# Reshaping a minibinder against ribosomal protein uL22

The target is large ribosomal subunit protein uL22: MQEARATTKYQRVSPYKVRLVIDQIRGMQVESAMNLLAFSKKRVAGVVRQTLKSAVANAEENLGLDVDTLVVSQAYVDQGPSMKRFKPRARGRATRILKRTSHITVAVCPQVD

The starting binder has 71 residues: GEDEDEDEDEVTEEELEEHDARNRKKARKMSAKELANFAKVALQVYRRSGDIDQFRLYRNVIEVLIEKLAQ

Backbone model:
Amino acid sequence: MQEARATTKYQRVSPYKVRLVIDQIRGMQVESAMNLLAFSKKRVAGVVRQTLKSAVANAEENLGLDVDTLVVSQAYVDQGPSMKRFKPRARGRATRILKRTSHITVAVCPQVD
Amino acid sequence: GEDEDEDEDEVTEEELEEHDARNRKKARKMSAKELANFAKVALQVYRRSGDIDQFRLYRNVIEVLIEKLAQ
């Protein structure tokens, strides 16, 4: 089965929040997924849409696949490295804040039926 | 962390209305056939996930479709 994928790494979004969007598009026709992501108010939807767009571009350019036949065959998020930041607090103290990142993977393939 | 990862606050009704208006503007550029298909997708996602934002999307798309059919 021909499959093209793209991964967008080091995105400053929570893996949990990304997973909510990713689960919605898994198995969806690419056109439908693009529309759903474009209408979403969620910030993570923009990142996911960009990743999907890259996977579609890879399918067209590297495999010669017709976009109209593509479905989201795989979609998942991995936890990336956490970035450490310090927030000033009273009495000269600083609190360590852990900012999570995500690696987002989307794969597309021709519809199987 | 006590301040960590608060990147989604509760959205005000005013902000929701602004987003709805933007989505209706986008939807008005779509054909009736495209709107019907998109409404079906939004409703399917809502049924599968319970995500209320998808029901709002469905509602906005259906409103625009009805406007087009009434013209």

The site spans target helices and loops, with nonpolar Met28, Leu36 and Phe39 alongside polar Gln24 and positively charged Lys41 and Lys42. The binder meets it mainly through its second, third and fourth helices. All structures and binding effects here come from computation, not experiment.

Every change is made in the binder, and each design is compared with the best so far, called the working design.

## 1. What do Glu4Phe and Leu57Tyr do?

Glu4 rests against target Leu98, and Leu57, in the fourth helix, against target Phe39. Together the changes are predicted to destabilize the complex, so neither is kept.

The binder adopts a different pose, with Phe4 against target Arg12, Met83, Arg85 and Lys99. Tyr57 leaves Phe39 for target Asp23 and Arg26. Either new ring could be responsible.

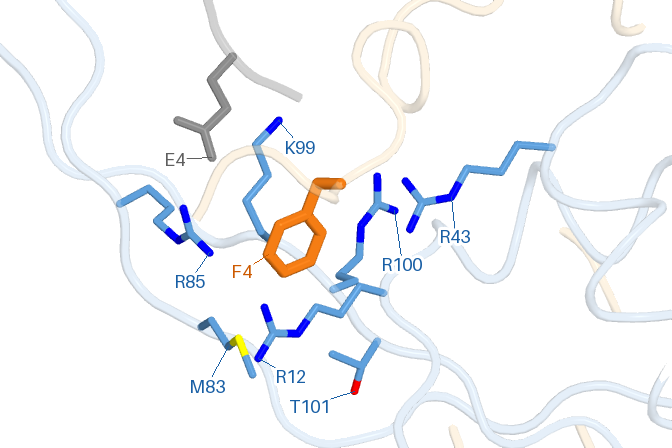
Glu4Phe near target Arg12, Met83 and Arg85, with the old binder overlaid on the new pose (old side chain gray, new orange, target blue). Each close-up shows one of several predicted models, with close polar atoms joined by dashes; only those that persist from model to model count as bonds in the text.

## 2. How does Phe38Leu fare?

Phe38, in the third helix, contacts target Asn35, Leu36 and Phe39. Predicted binding is stronger with leucine, and this becomes the working design.

Leu38 retains Asn35 and Phe39, while binder Asn37 gains a hydrogen bond to target Ser32. A smaller hydrophobic side chain may let the helix settle more comfortably.

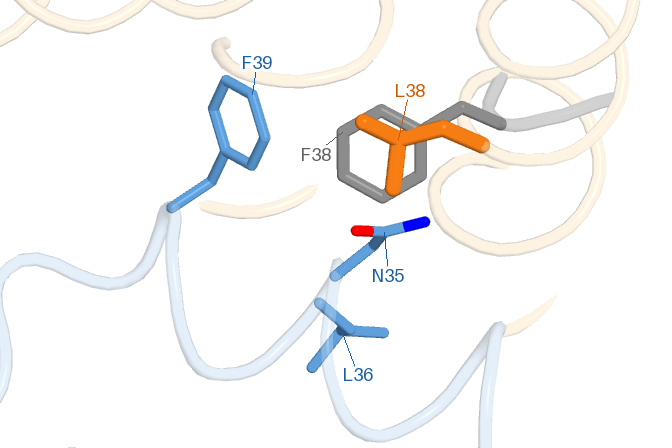
Phe38Leu beside target Asn35, Leu36 and Phe39.

## 3. Does Ile52Glu matter?

Ile52, in the fourth helix, has no lasting contact with the target. The change is predicted to be neutral and is set aside. Glutamate finds no partner either, which probably explains the indifference.

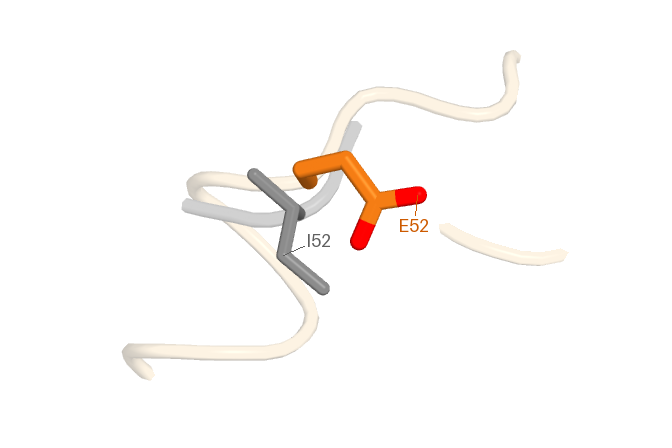
Ile52Glu, with no target residue close enough to show.

## 4. What comes of Val11Met and Asn60Ser?

Val11, in a loop, only grazes target Lys41, and Asn60 makes no steady contact. The predicted effect is positive, and both changes are carried forward.

Met11 now lies against Lys41, while Ser60 stays out of the interface. Methionine's longer reach may suit the nonpolar stem of lysine, though the pairing leaves the credit uncertain.

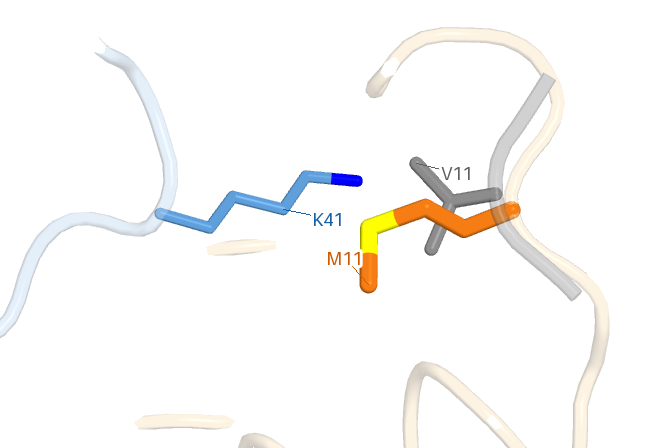
Val11Met next to target Lys41.

## 5. What happens with Glu34Lys and Val45Tyr?

Both positions are in the third helix, where Glu34 sits near the like-charged target Glu31 and Val45 touches target Gln24. Predicted binding is far weaker, and the pair is dropped.

No reliable pose emerges, so there are no new contacts to interpret. Lysine should in principle suit Glu31, which casts suspicion on tyrosine's bulk, but neither change is tested alone.

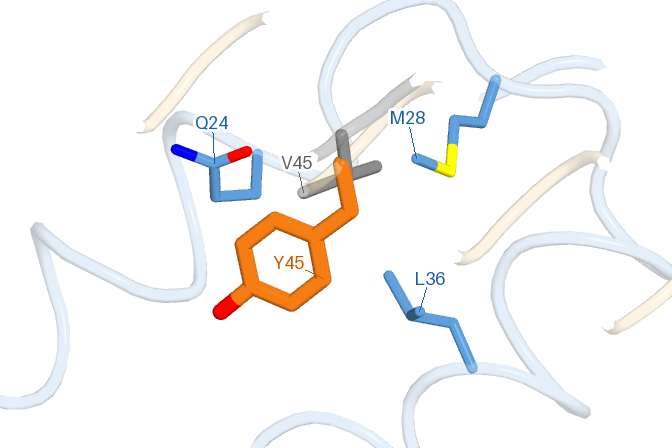
Val45Tyr near target Gln24, Met28 and Leu36.

## 6. How do Asn23Ser and Leu57Ile compare?

Asn23 and Leu57 both touch target Phe39, and Asn23 also hydrogen-bonds to its backbone. Predicted binding is about the same, so the working design stands.

Both replacements still contact Phe39. The hydrogen bond from position 23 goes, as do those from binder His19 and Arg48 to the target backbone. New contacts may compensate, including binder Val61 with Phe39 and binder Gln54 with target Gln24.

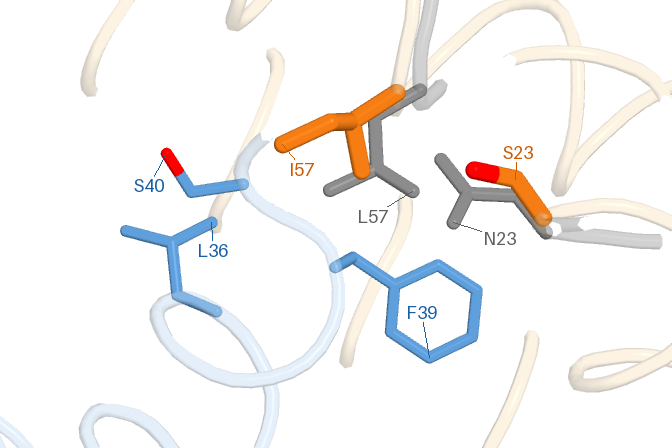
Leu57Ile and Asn23Ser around target Leu36, Phe39 and Ser40.

## 7. What follows from Asp3Ile and Val41Tyr?

Asp3 brushes target Leu98 and Lys99, while Val41, in the third helix, leans on target Met28. This pair is predicted to destabilize the complex severely and is discarded.

Ile3 hardly reaches Leu98, and Tyr41 still meets Met28. However, binder Asn37 and Arg48 lose their hydrogen bonds to target Ser32 and Gln24. The large ring may push the helix away, although Ile3 could contribute.

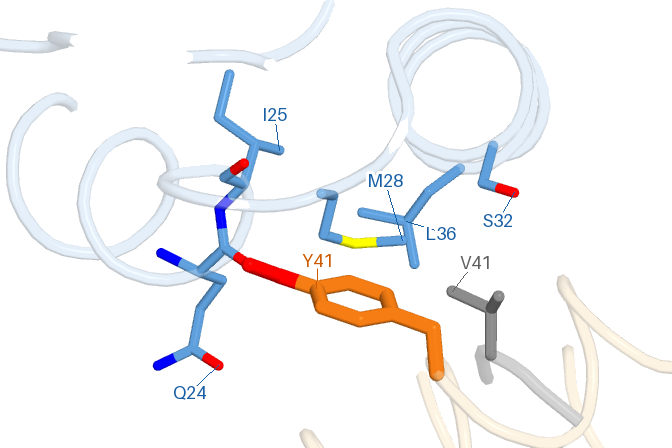
Val41Tyr among target Gln24, Met28, Ser32 and Leu36.

## 8. Does Ala32Ile make a difference?

Ala32, in the third helix, has no steady target partner. The predicted effect is negligible, and alanine stays. Isoleucine also sits clear of the target, so its extra bulk probably has nothing to grip.

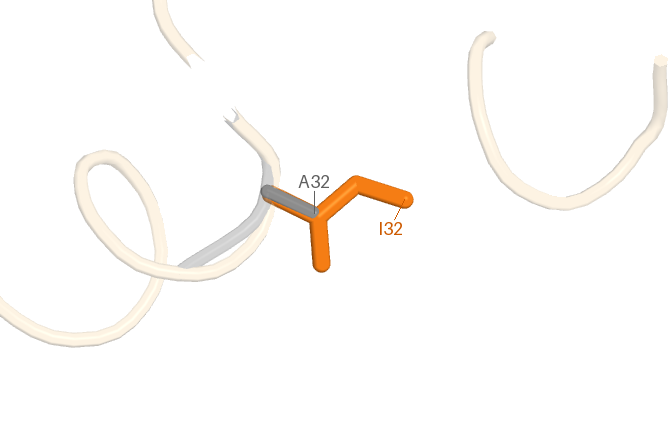
Ala32Ile, with no target residue in range.

## 9. What about Asp3Glu and Arg48Glu?

Asp3 lightly touches target Leu98 and Lys99, and Arg48, in the third helix, hydrogen-bonds to the backbone of target Gln24. The combination is predicted to be neutral and is not adopted.

Glu3 contacts target Thr95 and forms backbone hydrogen bonds with Arg96 and Leu98, while Glu48 loses touch with the target. Gain and loss may cancel, or both may matter little.

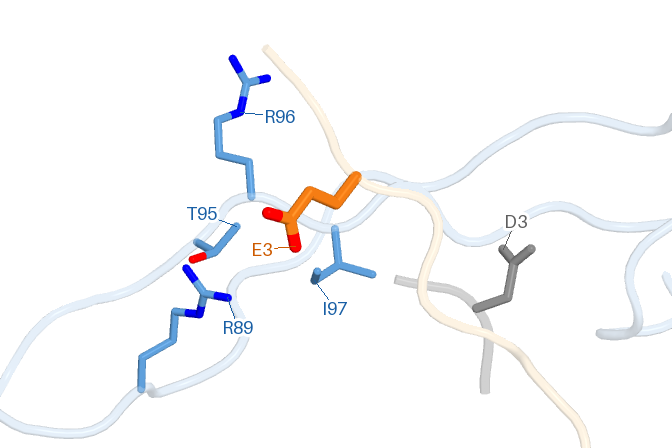
Asp3Glu near target Thr95, Arg96 and Ile97, with the old binder overlaid on the new pose.

## 10. Where do Glu4Phe and Ala27Leu lead?

Glu4 now only skims target Arg12 and Lys99, while Ala27, in the second helix, sits against target Phe39. The predicted effect is strongly negative, and neither change is retained.

Phe4 meets target Leu98 and Arg100, and Leu27 still touches Phe39. Binder His19 and Lys26 lose hydrogen bonds to the target backbone, and binder Asp53 loses its salt bridge to target Lys41. Leucine may crowd Phe39, but Phe4 cannot be ruled out.

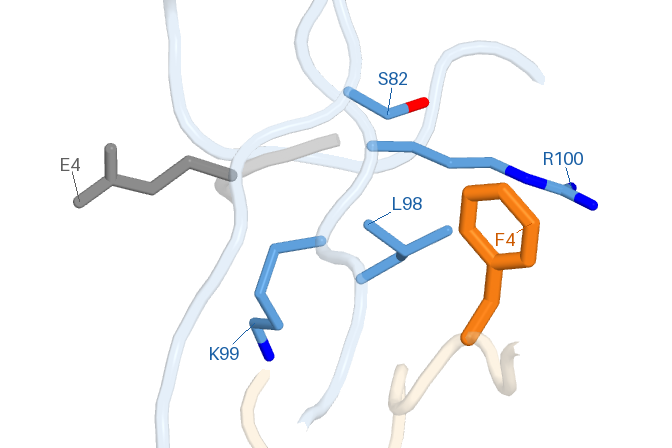
Glu4Phe near target Leu98, Lys99 and Arg100, with the old binder overlaid on the new pose.

## 11. What do Asp3Phe and Arg48Glu do?

Asp3 sits at the fringe of target Leu98 and Lys99, and Arg48 bonds to the backbone of target Gln24. Predicted binding hardly moves, leaving the working design in place.

Phe3 rests on target Leu98 and Arg100, and Glu48 again has no partner. Getting the same result with such different residues at position 3 suggests that neither position is decisive.

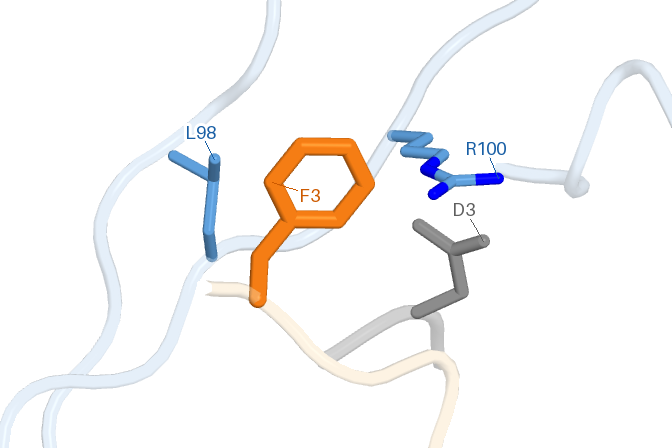
Asp3Phe beside target Leu98 and Arg100, with the old binder overlaid on the new pose.

## 12. How do Glu4Pro and Arg48Phe fare?

Glu4 has only glancing contact with target Arg12 and Lys99, while Arg48 holds the backbone of target Gln24. The changes are predicted to be neutral and are left behind.

Neither new residue engages the target steadily. With no replacement contact at either position, the Arg48 hydrogen bond looks dispensable.

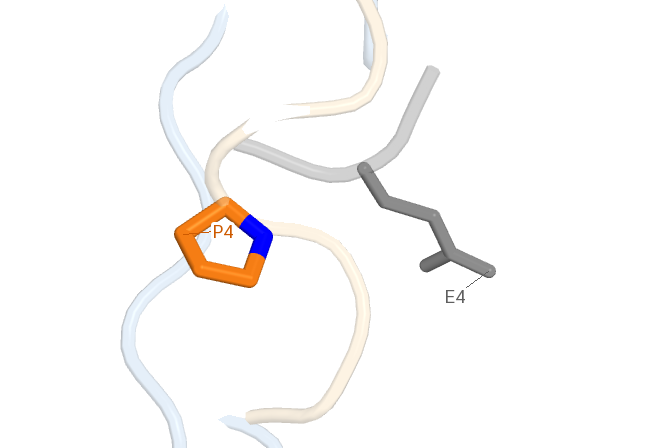
Glu4Pro, with the old binder overlaid on the new pose and no target residue near enough to show.

## 13. What is the effect of Leu38Thr?

Leu38 nestles against target Asn35 and Phe39. Threonine is predicted to be deleterious, so leucine remains.

Thr38 keeps only Phe39, and binder Asp51 loses its salt bridge to target Lys42. Threonine is probably too short and polar, making leucine the best fit of the residues tried here.

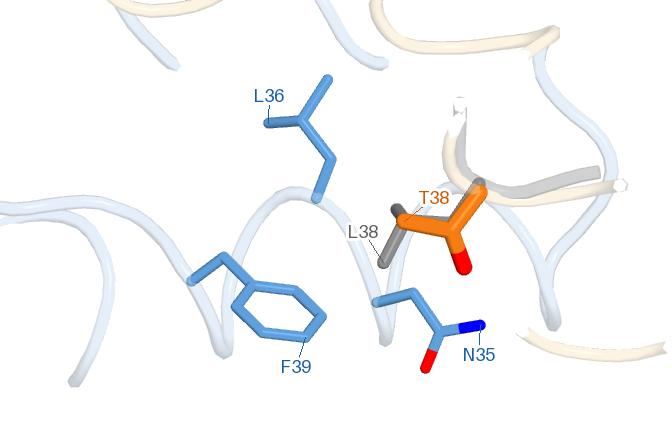
Leu38Thr beside target Asn35, Leu36 and Phe39.

## 14. What comes of Glu10Asn and Glu34Gln?

Glu10, in a loop, has no steady contact, and Glu34 lies near the negatively charged target Glu31. The pair is predicted to stabilize the complex and joins the working design.

Asn10 remains unengaged, and Gln34 just brushes Glu31. Binder Asp9 gains a salt bridge to target Lys17, while binder His19 loses its hydrogen bond to the target backbone. Relief of charge repulsion is a plausible reason, though neither change is isolated.

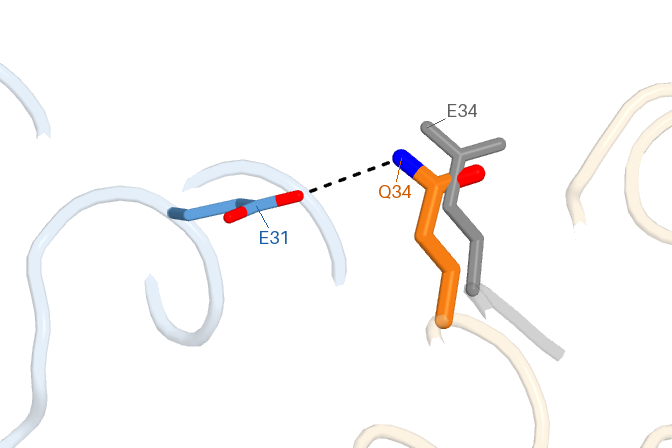
Glu34Gln next to target Glu31.

## 15. Does Ala27Val matter?

Ala27 lies against target Phe39. With valine, predicted binding is much weaker, and alanine is kept.

Val27 still touches Phe39, but binder Glu8 loses its contacts with target Lys42 and Arg43, and binder Asp9 its salt bridge to target Lys17. Together with the Ala27Leu design, this suggests there is little room beyond a methyl group.

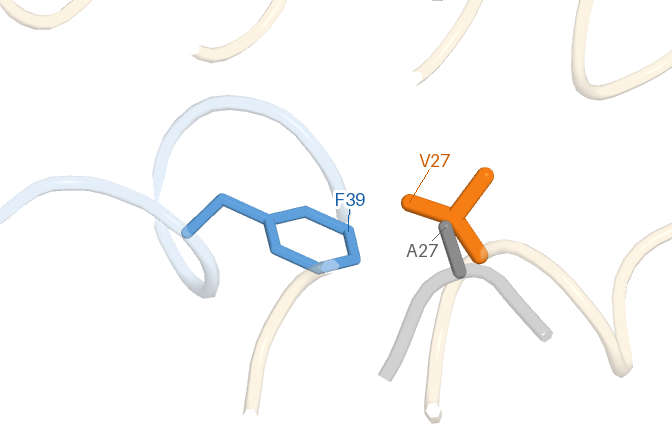
Ala27Val against target Phe39.

## 16. What happens with Lys40Arg and Ser49Thr?

In the third helix, Lys40 has no steady target contact and Ser49 grazes target Gln24. Predicted binding is essentially unchanged, and the pair is not kept. Arg40 finds no partner and Thr49 still only grazes Gln24, as might be expected of conservative changes at the margin.

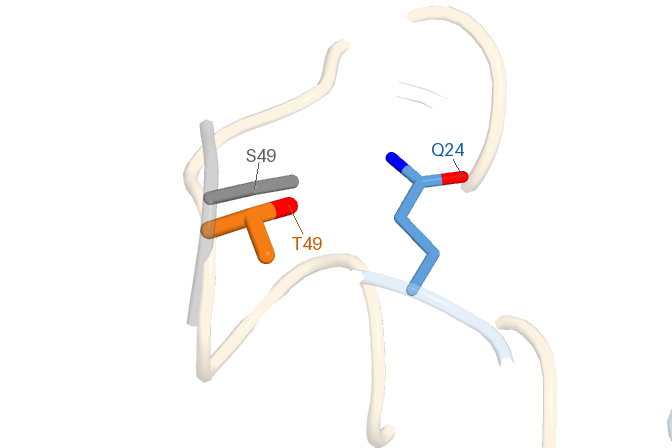
Ser49Thr near target Gln24.

## What this target wants

The best design is design 14, which carries Glu10Asn, Val11Met, Glu34Gln, Phe38Leu and Asn60Ser. Its modelled interface is confident, and its predicted binding is far stronger than at the start.

Its sequence is: GEDEDEDEDNMTEEELEEHDARNRKKARKMSAKQLANLAKVALQVYRRSGDIDQFRLYRSVIEVLIEKLAQ

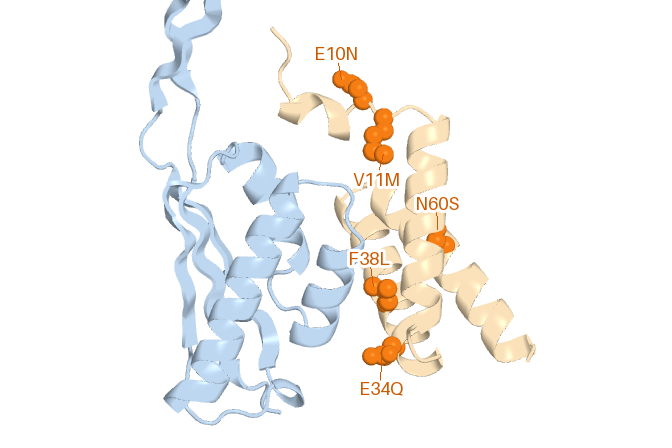
The final complex, with the target pale blue, the binder pale orange and side chains that differ from the start as orange spheres.

The predictions favor a close fit around target Phe39, supplied by binder Asn23, Lys26, Ala27, Met30, Leu38 and Leu57. They favor a tiny side chain at 27, a medium hydrophobic one at 38 and, less certainly, an aliphatic one at 57. Compact valines at binder positions 41 and 45 appear to suit target Met28 and Gln24.

The best model also places binder Met11, Leu16 and His19 against target Lys41. Acidic binder residues Asp5, Asp9, Asp51 and Asp53 form salt bridges with the patch of target Lys17, Lys41, Lys42 and Arg43, while uncharged Gln34 faces target Glu31.

The clearest things to avoid are extra bulk at binder position 27 and threonine at 38. Tyrosine at 41, 45 or 57, phenylalanine at 4 and a negative charge at 34 are also suspect, though that evidence comes only from paired changes. The predictions show little to gain from the changes tried at 32, 40, 48, 49 and 52.